A nanobody against the helical face of RsbW

The surface that the nanobody covered on RsbW, a serine/threonine-protein kinase from Clostridia, was built from helices and mixed exposed hydrophobic side chains with charged ones, mostly glutamates. The structures here were all modelled, so every effect on binding is a prediction and none was measured.

Target sequence: MNSNTVDLHIPGGESMRLVARLATVGYIASAGLTLDEAEDMKIAVAEALGAVGGERLHVQFSTADGAVEIAVVGDGKGRPREEVESEIARYVLRSLADEVEIEENGAGQIGSIRMKKRLSGGA

Starting nanobody: QVQLQQSGGGLVQAGGSLRLSCAASGRTSGIYAMGWFRQAPGKEREFVGGISSSSGSTTYADSVRGRFTISRDDAKATVYLQMNSLKPEDTAVYYCATRIYDDSYGYGISYLIWGQGTQVTVSS

Residues are numbered sequentially along each chain, without an antibody numbering scheme. In the starting model, the binder's CDR3 ran across much of the site. Y107 lay against target L18 and L22, Y101 covered target K42, I43 and A46, and R99 formed salt bridges with target E47 and E85. In CDR1, Y32 hydrogen-bonded to that same E47. The binder's A33, F47 and T59 gathered around target Y91, while F37, L112 and W114 met the patch formed by target V84 and I88. Each round edited the best design so far, the template, and was compared with it.

Round 1 made G50→R and S52→G in CDR2, and came out far behind in the prediction. G50 had only grazed target Y91, and S52 had hydrogen-bonded to target S95. The variant could not be placed with confidence. Arginine may have been too large for the space beside Y91, and glycine had no hydroxyl to offer S95, but the two effects could not be separated.

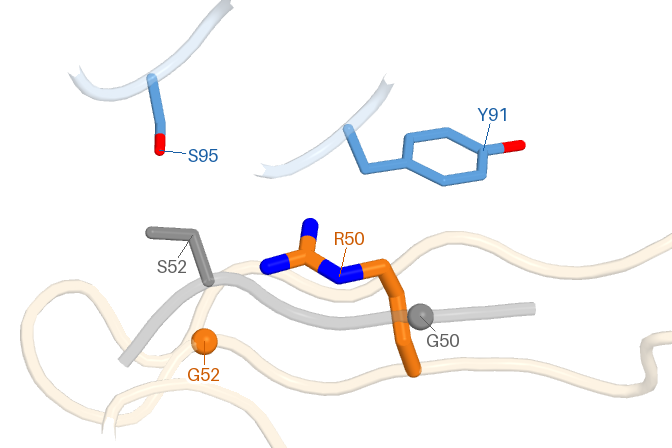
G50→R and S52→G near target Y91 and S95, with old side chains in gray, new ones in orange and target residues in blue. These views use one predicted model apiece and draw its polar contacts as dashes; the text goes by what most predictions agree on, which may be fewer bonds.

Round 2 combined Y32→K, S54→T, S57→K and R99→Y, and the prediction put it far behind. No reliable binding mode emerged. The serines had been marginal neighbours of target S95, whereas Y32 had rested on target I43 and V92, and both Y32 and R99 had engaged target E47. Changing these two together plausibly disrupted the arrangement around that glutamate.

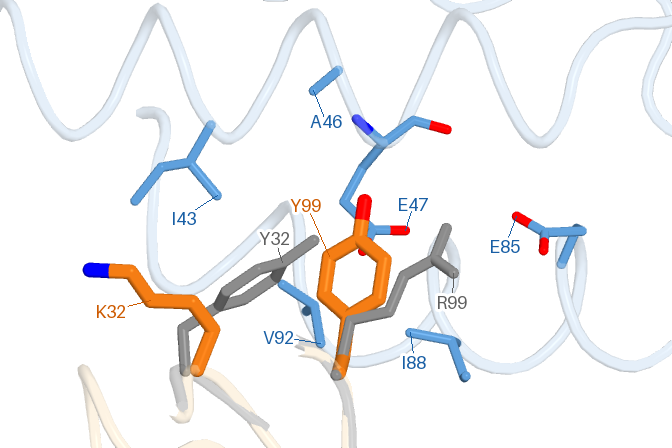
R99→Y and Y32→K, with the variant laid onto the template's pose, among target I43, E47, E85, I88 and V92.

In round 3, S57→K and R99→Y were tried alone and also came out far behind in the prediction, again without a dependable pose. The other two edits of round 2 were therefore not needed for the setback. Since S57 had hardly reached the target, the likelier cause was the loss of R99, as a neutral tyrosine cannot form salt bridges with target E47 and E85.

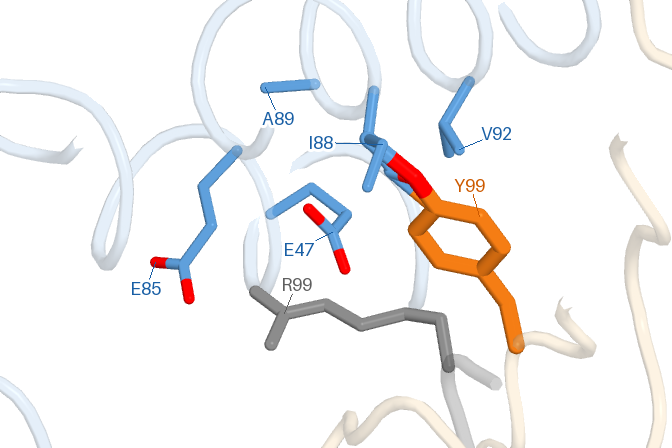
R99→Y beside target E47, E85, I88, A89 and V92.

Round 4 paired Y107→F with S110→D in CDR3 and fell far behind in the prediction. The phenylalanine still lay against target L18 and L22, as the tyrosine had. S110 had just brushed target A46, and the aspartate replacing it gained a salt bridge with target R21 but also sat close to target E47 and E85. I would suspect that repulsion outweighed the new ion pair, although the missing tyrosine hydroxyl could have contributed.

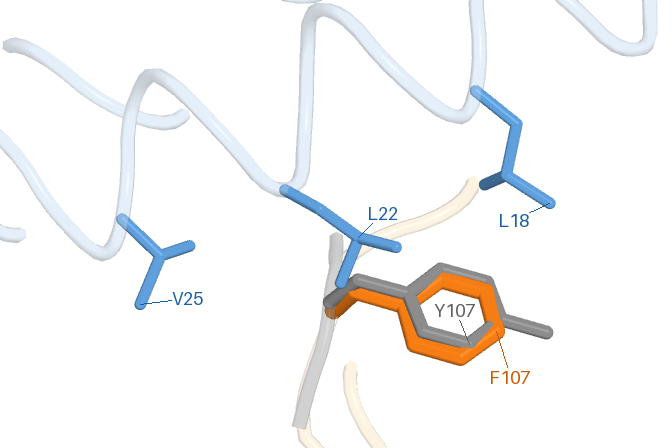
Y107→F against target L18, L22 and V25.

The CDR1 edits Y32→F and G35→D made up round 5, which ended far behind in the prediction. Its placement on the target was uncertain. Phenylalanine could in principle have kept the contacts with target I43 and V92, but not the hydroxyl's hydrogen bond to E47. G35 had been at the edge of target Y91, where an aspartate may have been a costly charge to bury.

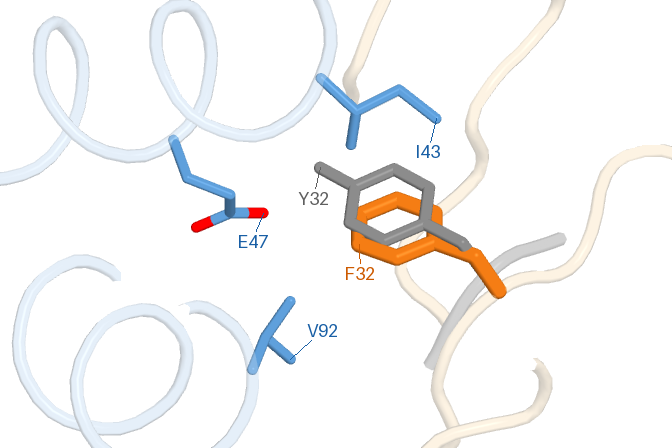
Y32→F, with the variant laid onto the template's pose, near target I43, E47 and V92.

With M34→L and Y101→N, round 6 came out behind in the prediction. Binder position 34 kept its hydrogen bond to target Y91, which ran through the backbone, and G35 gained a similar one. The asparagine, however, gave up the tyrosine's coverage of target K42, I43 and A46 and only skimmed E39. The binder's L112 also lost target V84, while its D103 no longer sat close to target E39. The lost hydrophobic contact seemed the best explanation.

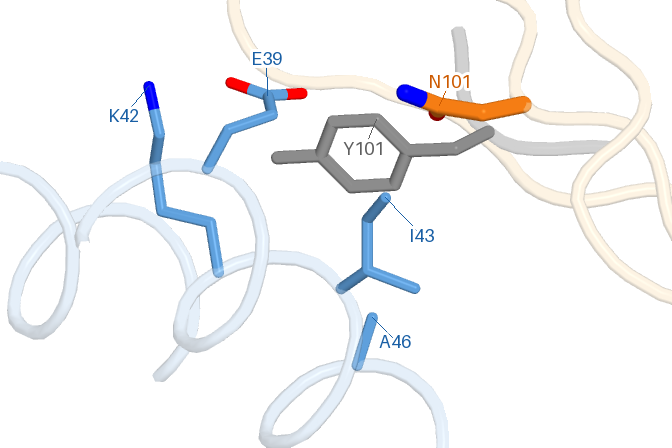
Y101→N near target E39, K42, I43 and A46.

Round 7 introduced R99→Y and L112→D, and landed far behind in the prediction. The model settled on no convincing complex. Besides removing the positive charge between target E47 and E85, these edits put a carboxylate where leucine had covered target V84 and I88. Both changes looked ill suited to a greasy patch bordered by acids.

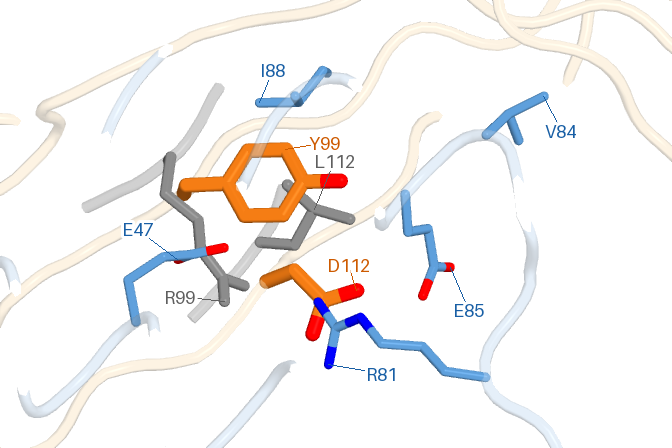
R99→Y and L112→D around target E47, R81, V84, E85 and I88.

For round 8 the edits were G50→A and D103→R, and the result was far behind in the prediction. Locally the arginine looked attractive, turning the like-charge approach of D103 to target E39 into a salt bridge. But A50 made no consistent contact, the binder's A33 and M34 lost their hold on target Y91, and S52 lost its hydrogen bond to target S95. Together with round 1, this suggested little room at position 50, although the arginine might instead have shifted the binder.

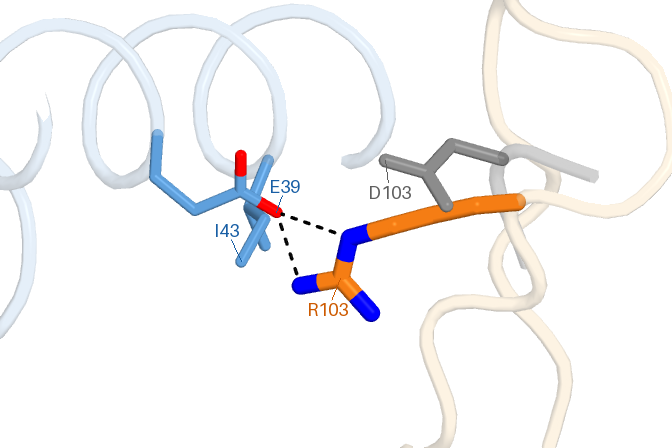
D103→R next to target E39 and I43.

Round 9 brought M34→Y, S55→Q, G106→L and L112→N, and came out behind in the prediction. The backbone bond from position 34 to target Y91 again survived. Q55 and L106, replacing residues that had scarcely met the target, settled against its S95 and L22 respectively. Meanwhile N112 largely let go of target V84 and I88, S52 lost its bond to S95, and Y101 lost target A46. The additions at the rim apparently did not make up for these losses.

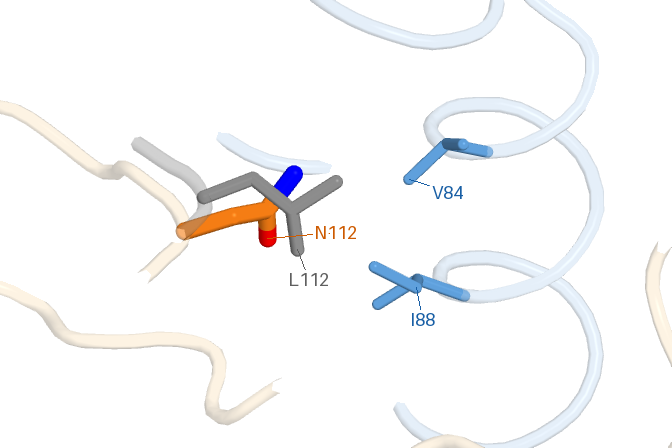
L112→N beside target V84 and I88.

Y101→R and Y107→I, tested in round 10, left the design far behind in the prediction. There was no trustworthy pose to inspect. Both edits removed aromatic rings from CDR3, one from target K42, I43 and A46 and the other from target L18 and L22. Arginine may have been unwelcome near K42, and isoleucine may have been too short to span the leucines.

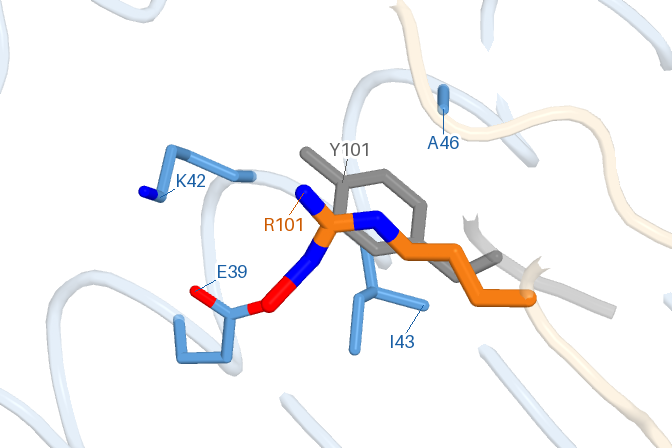
Y101→R near target E39, K42, I43 and A46.

Round 11 coupled Y101→R with G108→P and likewise came out far behind in the prediction, with the binding mode unresolved. G108 had made a backbone hydrogen bond to target R21, and proline, which restricts the backbone and lacks an amide hydrogen, could have disturbed that part of the loop. The recurrence of Y101→R also cast suspicion on the loss of that ring, without isolating it.

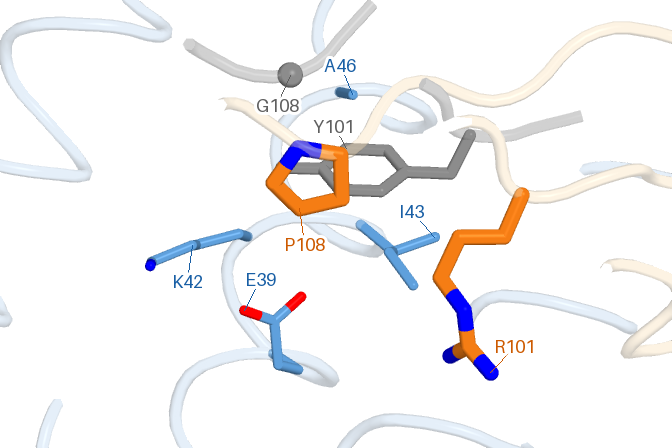
Y101→R and G108→P, shown with target E39, K42, I43 and A46.

Round 12 made R99→K and Y107→W, and came out ahead in the prediction. Lysine preserved the salt bridges with target E47 and E85 and the contact with I88, while tryptophan took over the tyrosine's place on target L18 and L22. Elsewhere, the binder's F37 gained target E87 and S110 closed onto target A46, though A33 lost target Y91 and L112 lost I88. Both edits conserved the chemistry of their sites, and the contacts did not reveal which one helped. This design became the template.

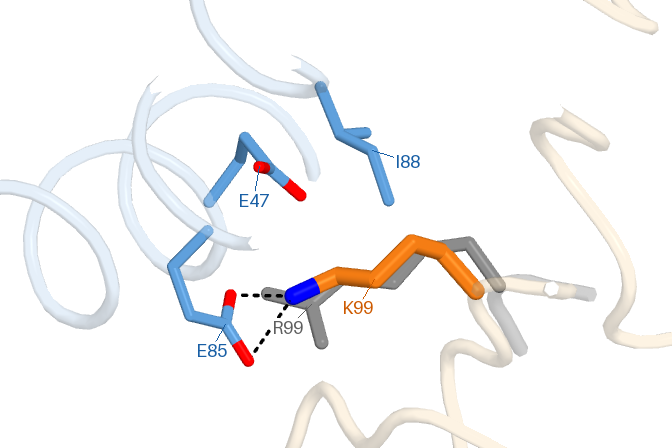
R99→K among target E47, E85 and I88.

Applied to that template in round 13, S54→A, K99→L, Y101→F and S110→G came out far behind in the prediction. The variant found no well-defined position. S54 had been peripheral, near target S95 and L96, but the other edits removed the charge facing target E47 and E85, the hydroxyl of the ring over I43, and the side chain touching A46. The lost charge was my main suspect, given the earlier results with tyrosine at 99.

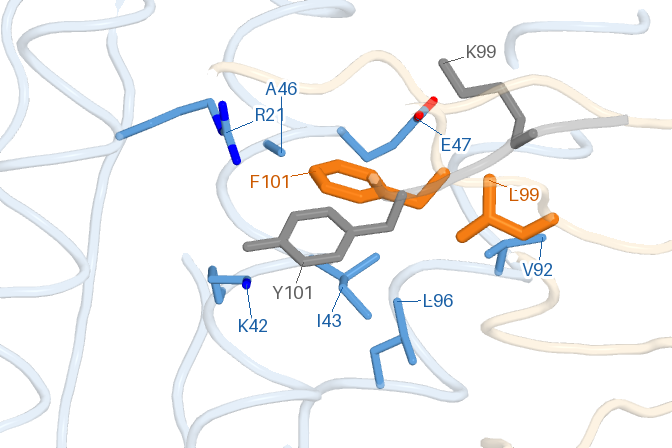
Y101→F and K99→L with target R21, K42, I43, A46, E47, V92 and L96.

Round 14 tried S57→F, K99→Y, W107→Y and L112→D, which the prediction placed far behind. Here too the docking was unreliable. S57 had made little contact with target S95, and tyrosine at 107 had already been accommodated on target L18 and L22. The likelier trouble was the combination seen in round 7, a neutral residue facing target E47 and E85 and an acid facing V84.

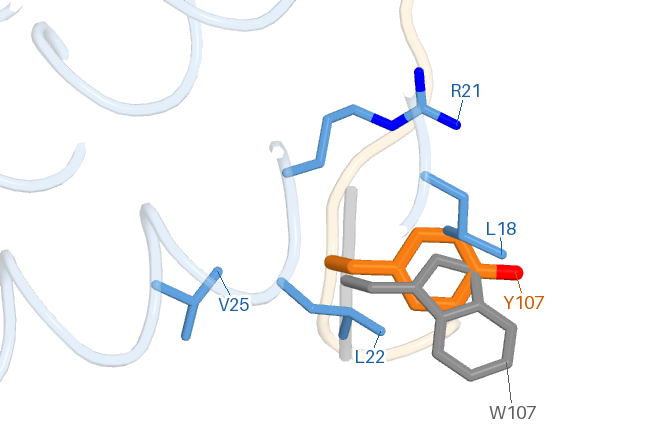
W107→Y against target L18, R21, L22 and V25.

In round 15, G35→N, I51→L, W107→Y and I109→V came out ahead in the prediction. Where glycine had only grazed target Y91, N35 fitted against both I88 and Y91 and hydrogen-bonded to the tyrosine, while the backbone bond from M34 was lost. Y107 kept the contacts with target L18 and L22, and L51 and V109 stayed at the margins of target Y91 and R21 respectively. The neutral amide, filling space without adding charge, was the most visible gain, but it was never tested alone. These edits were carried forward.

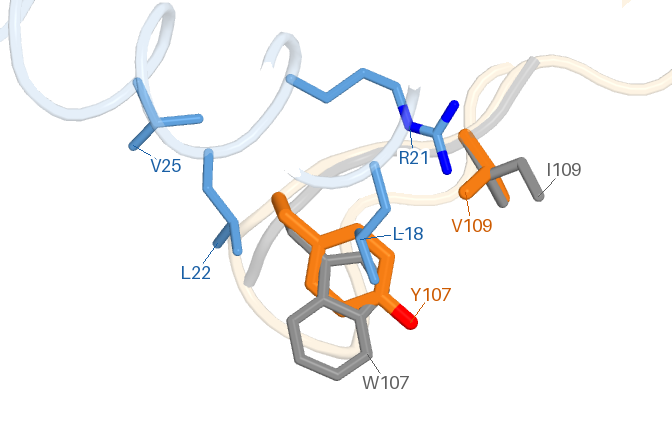
W107→Y and I109→V near target L18, R21, L22 and V25.

The round 15 design was the best overall, ahead of the start in the prediction and with a confidently modelled interface. It differed from the starting nanobody by G35→N, I51→L, R99→K and I109→V, position 107 having returned to tyrosine.

Final nanobody: QVQLQQSGGGLVQAGGSLRLSCAASGRTSGIYAMNWFRQAPGKEREFVGGLSSSSGSTTYADSVRGRFTISRDDAKATVYLQMNSLKPEDTAVYYCATKIYDDSYGYGVSYLIWGQGTQVTVSS

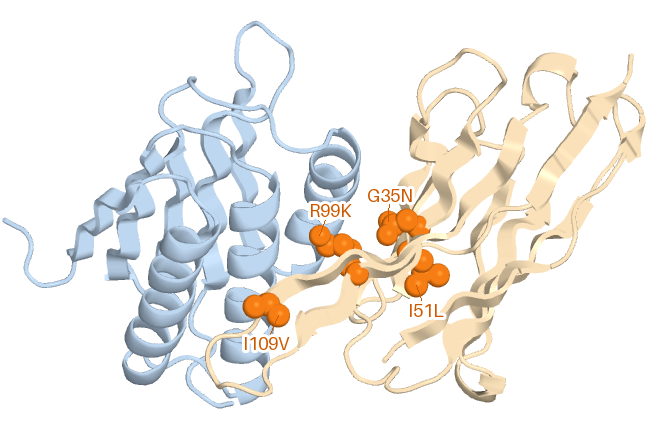
The final complex, with the target in pale blue, the binder in pale orange and the side chains that differ from the start as orange spheres.

For this target, the predictions favored a positive side chain, lysine or arginine, at binder position 99 between target E47 and E85. They favored tyrosine at 32 to bond with E47, tyrosine at 101 over target K42, I43 and A46, and tyrosine or tryptophan at 107 on target L18 and L22. Target V84 and I88 were best covered by hydrophobic residues, here the binder's F37, L112 and W114. Around target Y91 and S95, the preferred arrangement had asparagine at 35, glycine at 50 and serine at 52, supported by F47 and T59. The changes to avoid, all inferred from combined edits, were a neutral residue at 99, acids at 35, 110 or 112, polar replacements for Y101 or L112, extra bulk at 50 and proline at 108. A new salt bridge or rim contact did not improve predicted binding when it came with nearby repulsion or the loss of established contacts.